User: The target is DNA gyrase subunit A from Micrococcaceae, possibly one domain of it, and the binder is a nanobody. Both chains are numbered sequentially from the first residue shown.

Target: MHESELQTKQEMMILEALVQAIDRREEVFDAIGSSENLDEANLRVSQLLGVGENCGRAVLDMQARRFTRDQRQILALHLEELRSKLSRAQ

Starting binder, the first baseline: QVQLQESGGGLVQAGGSLRLSCTYSGQTFDIFALGWFRQAPGKERETVATILVFSSITQYADAVKGRFTISRDNAKDTVYLEMNSLKPEDTAVYYCASRDIGGGPDYYDNWGQGTQVTVSS

In silico complex, binder last:
């Protein structure tokens, strides 16, 4: 796999996790609030969203300001741009 | 907003090695990617190497593959460029830059001041 395509796929996976986390924010914050530390929170959030630990770390690091509707839309548009980039590379 | 500061540039003989460092600070939780870029006199700025923050997946320009290595020390909020087998054509101002998680895939929105690398024959 070309280095550029690998970066794009990884970026897409992260963005998908962030958008899912925003959409399921009540479940995400419940999982975080039930956790004793960041390692546990990462595991719980990763399991909740069905994603890898890199994605879970990205969710935990996301600023609260990203949960507004316009910020979600920015992330979703970025994700679609990456999907288009991968389609053209094939 | 993210502040970036490069260091480690200088004059080096062809075939030599140099390590650039870039410290970043501010709203660093929003950083999605970091990169090294360079601009030689009379030329456009070009990508040298990039690294994704959450996966550590790297990308290199063809001209530097096998010679340069980008890496990151998360504990020190620092990204590095190890430059080996340097050539005169590597002479340029090297910039560190970051890309926000909300930015487009090729848009780096925070830039350092740059550090000069000069490779003499």
């Amino acid at each position: 796999m070309h280095e550029s395509e690998l970066q794009t796929k990884q970026e897409m996976m992260i963005l998908e996790a962030l958008v899912q986390a925003i959409d399921r924010r009540e479940e995400v914050f419940d999982a975080i609030g039930s956790s004793e530390n960041l390692d546990e929170a990462n595991l719980r959030v990763s399991q909740l969203l069905g994603v890898g630990e890199n994605c879970g770390r990205a969710v935990l690091d996301m600023q609260a300001r990203r949960f507004t509707r316009d910020q979600r839309q920015i992330l979703a548009l970025h994700l679609e741009e990456l999907r288009s980039k991968l389609s053209r590379a094939q | 907003q993210v502040q970036l500061q490069e260091s480690g540039g200088g004059l080096v003989q062809a075939g030599g090695s140099l390590r650039l460092s870039c410290t970043y600070s501010g709203q660093t939780f929003d950083i999605f990617a970091l990169g090294w870029f360079r601009q030689a006199p009379g030329k456009e700025r070009e990508t040298v190497a990039t690294i994704l923050v959450f996966s550590s997946i790297t990308q290199y320009a063809d001209a530097v593959k096998g010679r340069f290595t980008i890496s990151r020390d998360n504990a020190k909020d620092t990204v590095y460029l190890e430059m080996n087998s340097l050539k005169p054509e590597d002479t340029a101002v090297y910039y560190c830059a970051s890309r926000d998680i909300g930015g487009g895939p090729d848009y780096y929105d925070n830039w350092g001041q740059g550090t000069q690398v000069t490779v003499s024959s």

Advisor: Structures and outcomes here are all computed, not measured; each reported effect rests on how a structure prediction model scores the interface.

User: Take T50R+I101Y, one edit in CDR2 and one in CDR3. Is complex formation with the target favoured or disfavoured?

Advisor: Disfavoured, by prediction: the mutant ranks worse, and the starting design remains the baseline. In the baseline, T50 hydrogen-bonds to the target's Q7 and I101 packs against its L18. The model can't place R50 or Y101 with confidence. Both new side chains are much larger than the old ones, so crowding is a plausible cause, but the pair doesn't show which edit matters more.

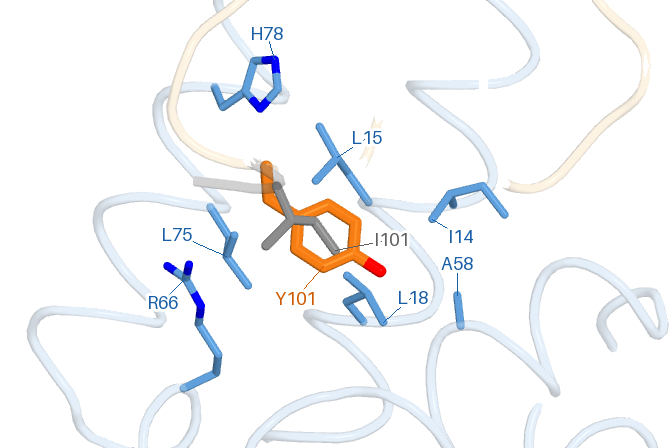
I101Y laid onto the earlier design's pose, with the old side chain in gray, the new one in orange and target residues in blue, including L18, R66 and L75. In every panel, a dashed line is a polar contact in that particular model; the description keeps to bonds found in a majority of the models.

User: Next is F32R+S55R, in CDR1 and CDR2. Characterise the binding outcome.

Advisor: Impaired binding is predicted, and by a wide margin, so the baseline is unchanged. F32 lies against the target's E11, I14 and L15, while S55 packs on Q10. Neither arginine gets a reliable position in the model. A likely factor is that R32 brings charge to a spot where an aromatic ring met the apolar I14 and L15. S55R could contribute too, as the two were tried together.

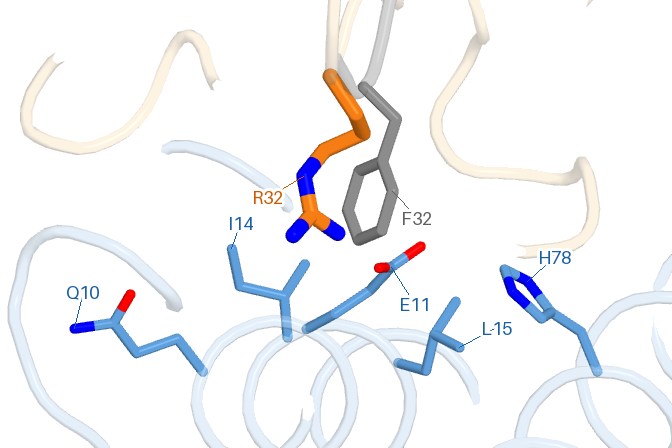
F32R, with target residues E11, I14 and L15 among those drawn.

User: Does S55T+D100V confer improved recognition of the target? This pairs CDR2 with CDR3.

Advisor: No, recognition is predicted to worsen, and the starting design is kept. T55 still packs on the target's Q10, as S55 did. D100 makes a salt bridge with the target's R66, whereas V100 has no lasting contact. Neighbouring I101 gains a backbone hydrogen bond to R66. Valine has no charge to offer an arginine, so the missing salt bridge probably costs something, though S55T isn't tested separately here.

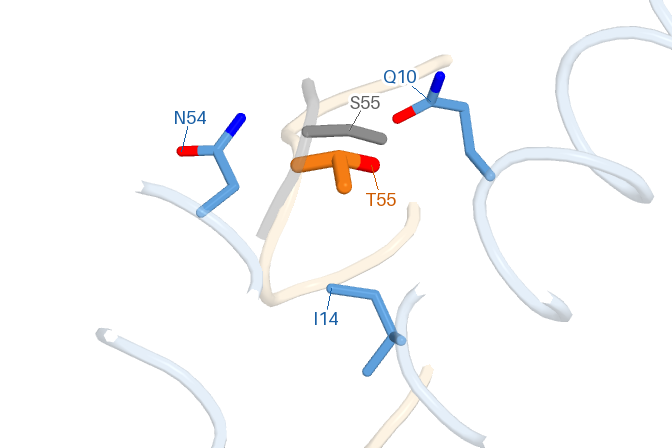
S55T, with target residues Q10, I14 and N54.

User: Now L52Y+D100G, again CDR2 with CDR3. Is complex formation favoured or disfavoured?

Advisor: Disfavoured, on the model's ranking: this mutant is worse, and the baseline stands. L52 packs on the target's Q7 and D100 pairs with R66, but neither replacement is placed confidently. Glycine has no side chain, so it cannot keep the salt bridge, which may explain part of the loss. That leaves L52Y unjudged, since it never appears here without D100G.

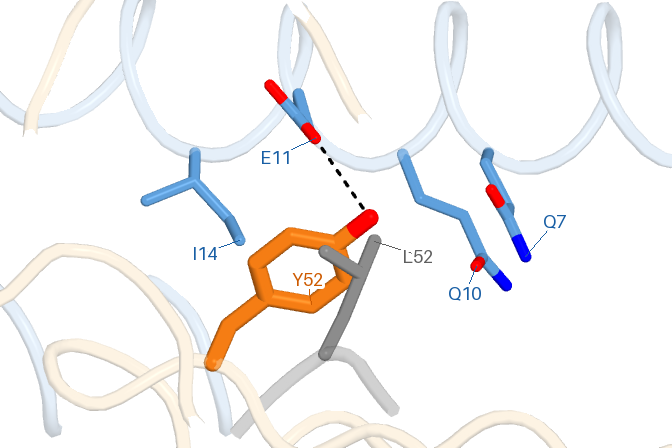
L52Y, with target residues Q7, Q10, E11 and I14.

User: Consider I57F+G103S, in CDR2 and CDR3. Characterise the binding outcome.

Advisor: Improved binding is predicted, and this mutant becomes the new baseline. I57 packs on the target's L6, Q7 and Q10 and makes a backbone hydrogen bond to Q7. F57 keeps L6 and Q7 but loses Q10 and that hydrogen bond. At 103, a backbone hydrogen bond to H78 gives way to light contact. I101 now also packs on R66. On balance these contacts don't explain the gain, and neither edit can claim it alone.

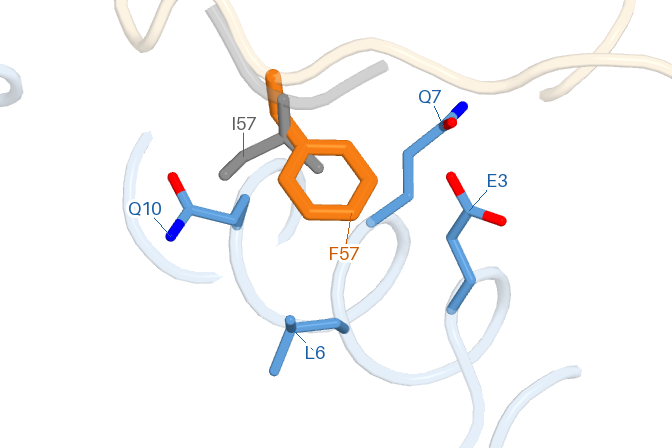
I57F, with target residues E3, L6, Q7 and Q10.

User: From that baseline, does D30W+F54Q, in CDR1 and CDR2, confer improved recognition of the target?

Advisor: No, recognition is predicted to worsen greatly; the I57F+G103S design stays the baseline. D30 forms salt bridges with the target's R65 and R66. F54 packs on I14, A58 and D61 and makes a backbone hydrogen bond to R57. Neither W30 nor Q54 has a dependable pose. Tryptophan lacks the negative charge that suits two arginines, and glutamine is a polar stand-in for a ring beside I14 and A58, so either edit might do harm.

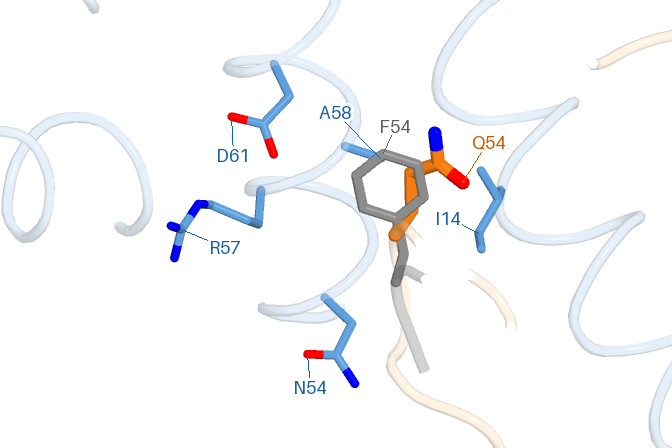
F54Q, with target residues I14, N54, R57, A58 and D61.

User: L52S+S55G changes two CDR2 residues. Is complex formation favoured or disfavoured?

Advisor: Neither; predicted formation is about the same, and the baseline is retained. L52 packs on the target's Q7, Q10 and E11, while S52 reaches only Q7. S55 has a hydrogen bond to Q10 that G55 lacks. The binder also shifts: I31 gains L18, V53 gains I14 and F54 gains Q10, while F29 loses Q63 and F32 loses E11 and I14. These gains and losses may roughly cancel.

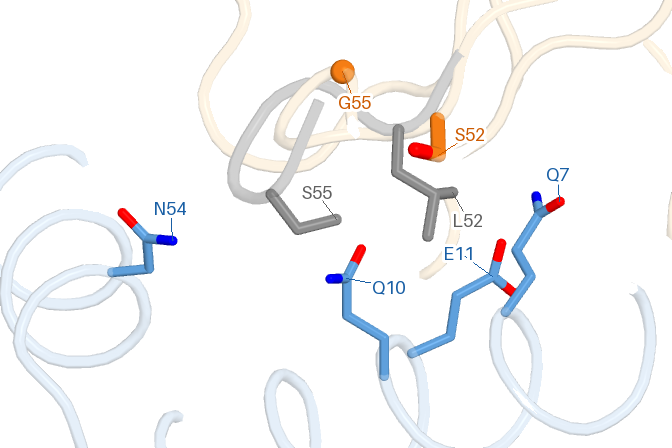
L52S+S55G, with target residues Q7, Q10, E11 and N54.

User: Staying with that baseline, characterise the binding outcome of S103G+D106K, both in CDR3.

Advisor: Impaired binding is predicted, so this mutant is not carried forward. Residue 103 touches the target's H78 only lightly before and after. D106 has a salt bridge with K85, but K106 has no stable contact. Q59 also loses Q7, I101 loses R66 and G104 loses a backbone hydrogen bond to H78. Putting lysine opposite lysine replaces attraction with repulsion, a probable reason, although S103G came along with it.

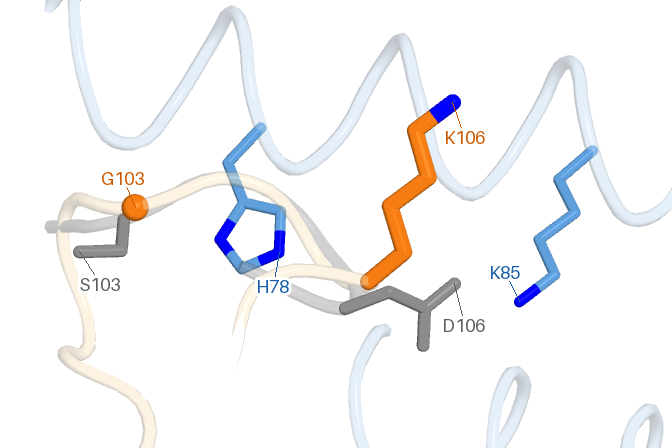
S103G+D106K, with target residues H78 and K85.

User: Does F57Y+D106L, in CDR2 and CDR3, confer improved recognition?

Advisor: No, recognition is predicted to be far worse, and the baseline holds. Y57 keeps F57's packing on the target's L6 and Q7 and adds Q10. L106 only grazes K85, where D106 had a salt bridge. Elsewhere, L52 loses Q7, and G102 and G104 lose backbone hydrogen bonds to H78. Leucine cannot pair with a lysine's charge, which may well contribute; the added hydroxyl at 57 can't be ruled out.

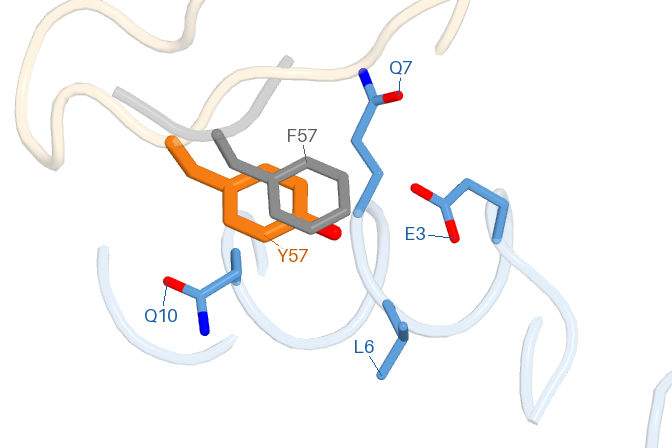
F57Y, with target residues E3, L6, Q7 and Q10.

User: What about T58L+S103I, in CDR2 and CDR3? Is complex formation favoured or disfavoured?

Advisor: Disfavoured, according to the prediction: the mutant is worse and the baseline is unchanged. T58 has slight contact with the target's E3, which L58 loses. I103 touches H78 as lightly as S103 did. F54 loses I14 and A58, and I101 loses R66. Both edits add apolar bulk without gaining a firm partner, which may be why they don't pay. The contacts don't separate their effects.

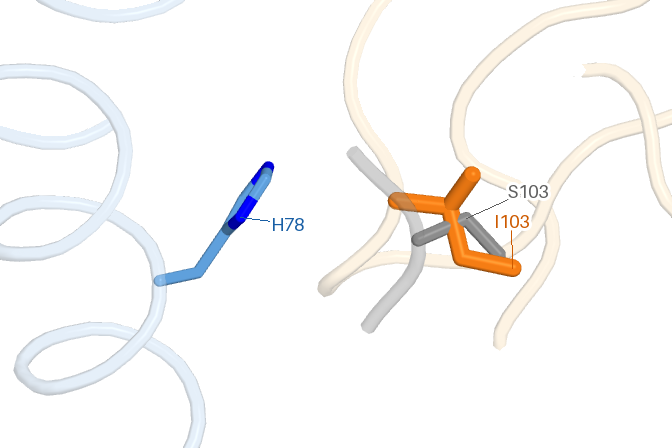
S103I beside target residue H78, with the old binder laid onto the new pose.

User: Characterise the binding outcome of S55T+S103T, in CDR2 and CDR3.

Advisor: Unchanged binding, or nearly so, is predicted, and the baseline stays. T55 keeps the hydrogen bond to the target's Q10 and also packs on Q10 and I14. T103 gains a backbone hydrogen bond to H78, but G104 loses one to the same residue, and P105 no longer packs on E81. Threonine is close to serine in chemistry, with one extra methyl group, so a small net effect is unsurprising.

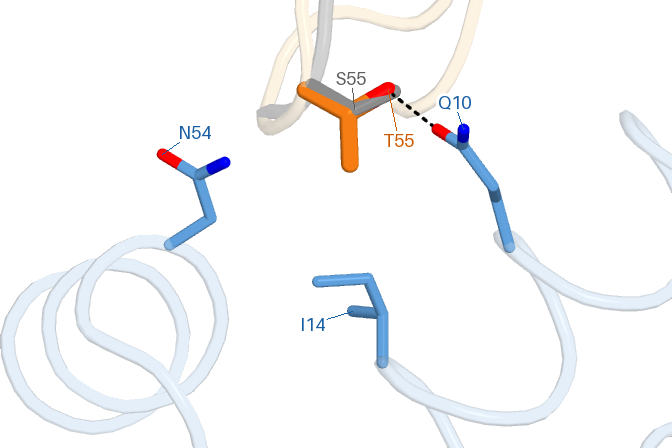
S55T, with target residues Q10, I14 and N54.

User: Does D30F+T58R, in CDR1 and CDR2, confer improved recognition of the target?

Advisor: No, recognition is predicted to worsen by a large margin. The baseline still has D30, with its salt bridges to the target's R65 and R66, and T58, lightly touching E3. The model is unsure where both F30 and R58 sit. Phenylalanine, like the tryptophan tried at 30, carries no charge to answer the two arginines; that is a reasonable inference, but T58R may share the blame.

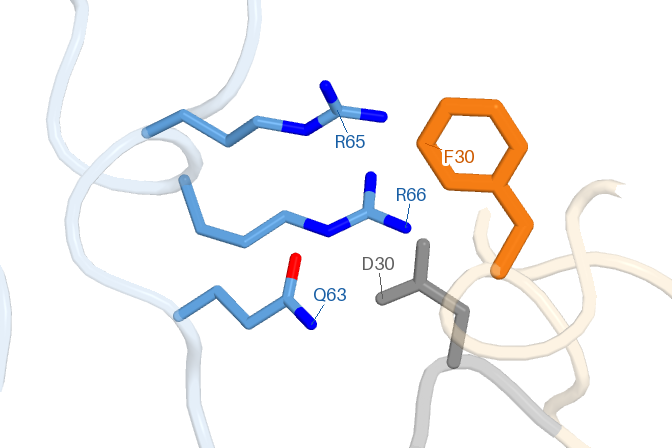
D30F, with target residues Q63, R65 and R66.

User: S55R+I101V pairs CDR2 with CDR3. Is complex formation favoured or disfavoured?

Advisor: Strongly disfavoured, as predicted, and the I57F+G103S design remains the baseline. S55 hydrogen-bonds to the target's Q10, and I101 packs on L18 and R66. Neither new side chain is confidently positioned. Arginine is far bulkier than serine and charged, so it may not fit at 55; the earlier mutant with S55R also fared far worse. Valine is a milder change, but its share is unknown.

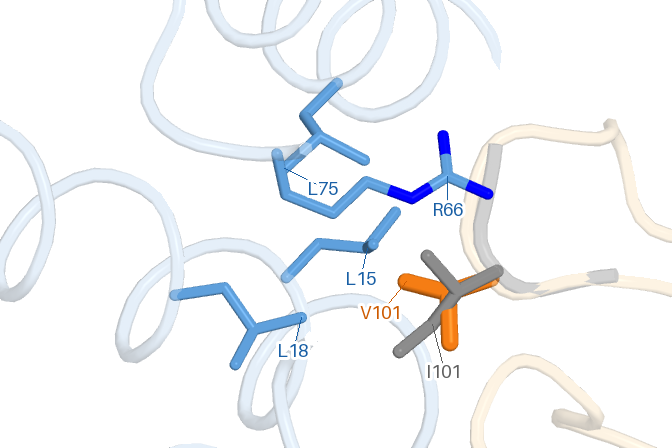
I101V laid onto the earlier design's pose, with target residues L15, L18, R66 and L75.

User: S55G+S56G puts two neighbouring glycines in CDR2. Characterise the binding outcome.

Advisor: Improved binding is predicted, and this mutant is the new baseline. S55 gives up its hydrogen bond to the target's Q10, and G55 only brushes N54. Residue 56 has no lasting contact either way. T50 and F57 gain backbone hydrogen bonds to Q7, while F54 loses I14, F57 loses L6 and Q59 loses E3. Glycine makes a backbone more flexible, so the loop may settle better, but the mixed contacts don't prove it.

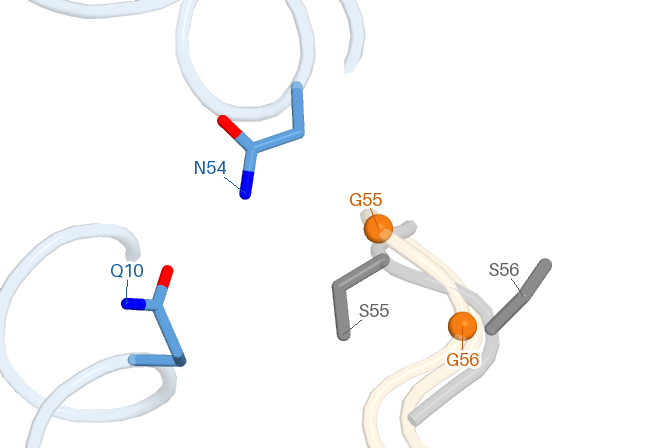
S55G+S56G, with target residues Q10 and N54.

User: On the double-glycine baseline, does L52Y+G104S, in CDR2 and CDR3, confer improved recognition?

Advisor: Yes, recognition is predicted to improve, and the baseline moves to this mutant. L52 packs on the target's Q7, Q10 and E11. Y52 hydrogen-bonds to Q7 and E11 and packs on E11 and I14. S104 loses G104's faint contact with H78 and E81. The binder shifts: F29 gains R65 and R66, while D30 loses its salt bridge with R66, F32 loses I14 and T50 loses its backbone hydrogen bond to Q7. Tyrosine offers both a ring and a hydroxyl, which plausibly suits this mixed surface, though G104S changed too.

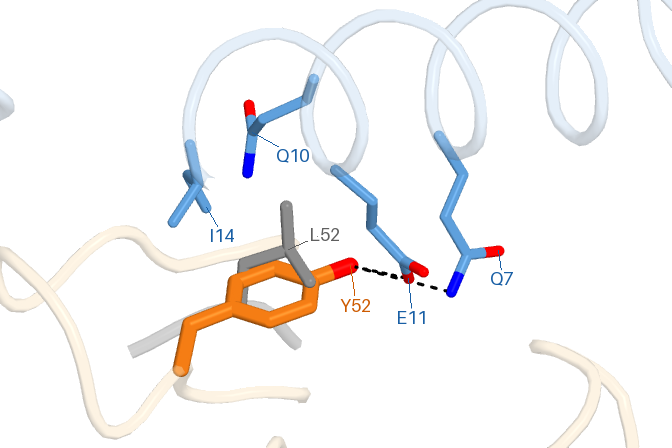
L52Y, with target residues Q7, Q10, E11 and I14.

User: Y52Q+F57Y changes two CDR2 residues of the new baseline. Is complex formation favoured or disfavoured?

Advisor: Disfavoured, and heavily, in the prediction; the baseline is kept. Q52 has only faint contact with the target's Q7, Q10, E11 and I14, losing Y52's hydrogen bonds and packing. F57 packs on Q10, M13, I14, N54 and C55, but Y57 loses M13 and C55. F32 loses H78 and F54 loses R66. S104 gains a hydrogen bond to K85, and D62 is no longer close to the like-charged E3, yet neither rescues the mutant. Glutamine's lack of a ring may matter, but the edits aren't separated.

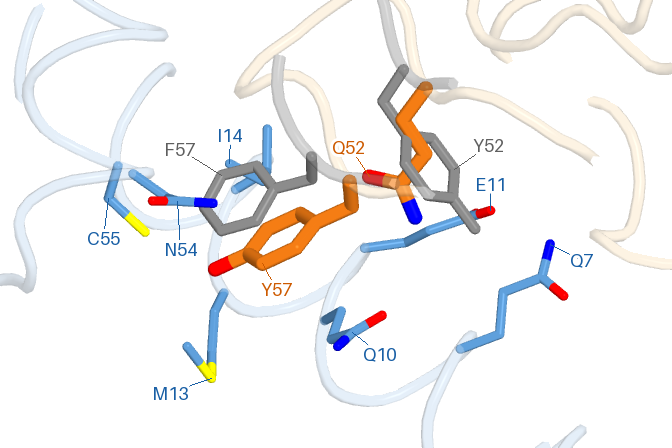
Y52Q+F57Y, with target residues Q7, E11, M13, I14 and C55 among those drawn.

User: Characterise the binding outcome of Y52S+F57I, at the same two positions.

Advisor: Severely impaired binding is predicted, so the baseline again stays. S52 has no stable contact with the target, and I57 retains only I14 and N54 from F57's set. The pose shifts, with F32 losing H78, F54 losing R66 and Q59 losing Q7. Both edits swap an aromatic ring for a smaller side chain, so lost packing surface is a likely cause, shared between them in unknown proportion.

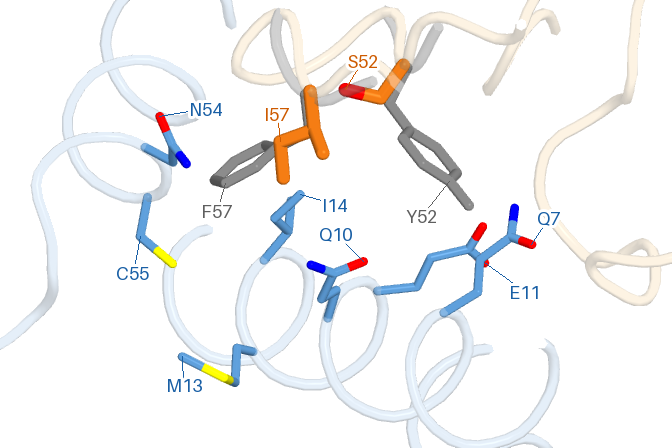
Y52S+F57I, with target residues Q7, E11, M13, I14 and C55 among those drawn.

User: Last, G55D+I101T, in CDR2 and CDR3. Does it confer improved recognition?

Advisor: No, recognition is predicted to be far worse, and the baseline is not replaced. G55 lightly touches the target's N54, R57 and A58, while I101 packs on I74, L75 and H78. Neither D55 nor T101 is placed with confidence. Threonine is smaller and more polar than isoleucine, a poorer match for I74 and L75, which may account for some of the loss. G55D may account for the rest.

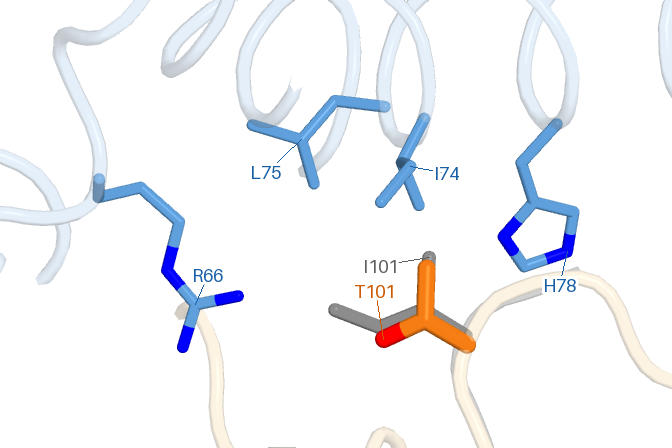
I101T laid onto the earlier design's pose, with target residues R66, I74, L75 and H78.

User: Which design is best overall, and what does this target want from a binder?

Advisor: The best is the L52Y+G104S mutant, which also carries I57F, G103S, S55G and S56G. It is predicted to be far better than the start, with a confidently modelled interface.

Final binder: QVQLQESGGGLVQAGGSLRLSCTYSGQTFDIFALGWFRQAPGKERETVATIYVFGGFTQYADAVKGRFTISRDNAKDTVYLEMNSLKPEDTAVYYCASRDIGSSPDYYDNWGQGTQVTVSS

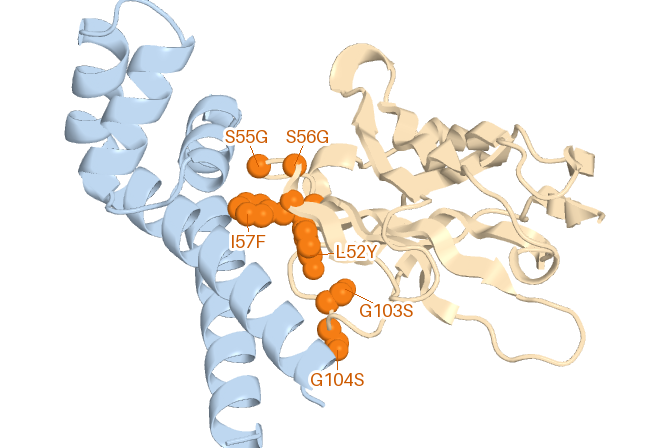
The whole final complex, with the target in pale blue, the binder in pale orange and the side chains that differ from the start as orange spheres.

The predictions favor an aromatic-rich surface against the target's helices. At 57, phenylalanine is preferred: it packs on Q10, M13, I14, N54 and C55, and mutants replacing it with tyrosine or isoleucine do far worse, though always alongside another edit. At 52, tyrosine suits Q7, E11 and I14 in the final setting, but L52Y also appeared in a losing pair, so its value may depend on context. F32 and F54 are best left aromatic, as polar or charged replacements featured in large losses.

Position 101 favors isoleucine, facing I74, L75 and H78; tyrosine, valine and threonine all appeared in losing pairs. Position 55 favors something small: glycine features in a gain and a neutral result, while arginine and aspartate appear only in large losses.

Acidic residues at 30, 100 and 106 look worth keeping near R65, R66 and K85, since every mutant that removed one lost ground. That advice is more tentative, because the final interface no longer shows their salt bridges. R99 does pair with E11 there, and it was never varied. Above all, avoid placing positive charge opposite K85, or bulk and charge at 55. Every trial joined two edits, so each lesson about a single position remains an inference.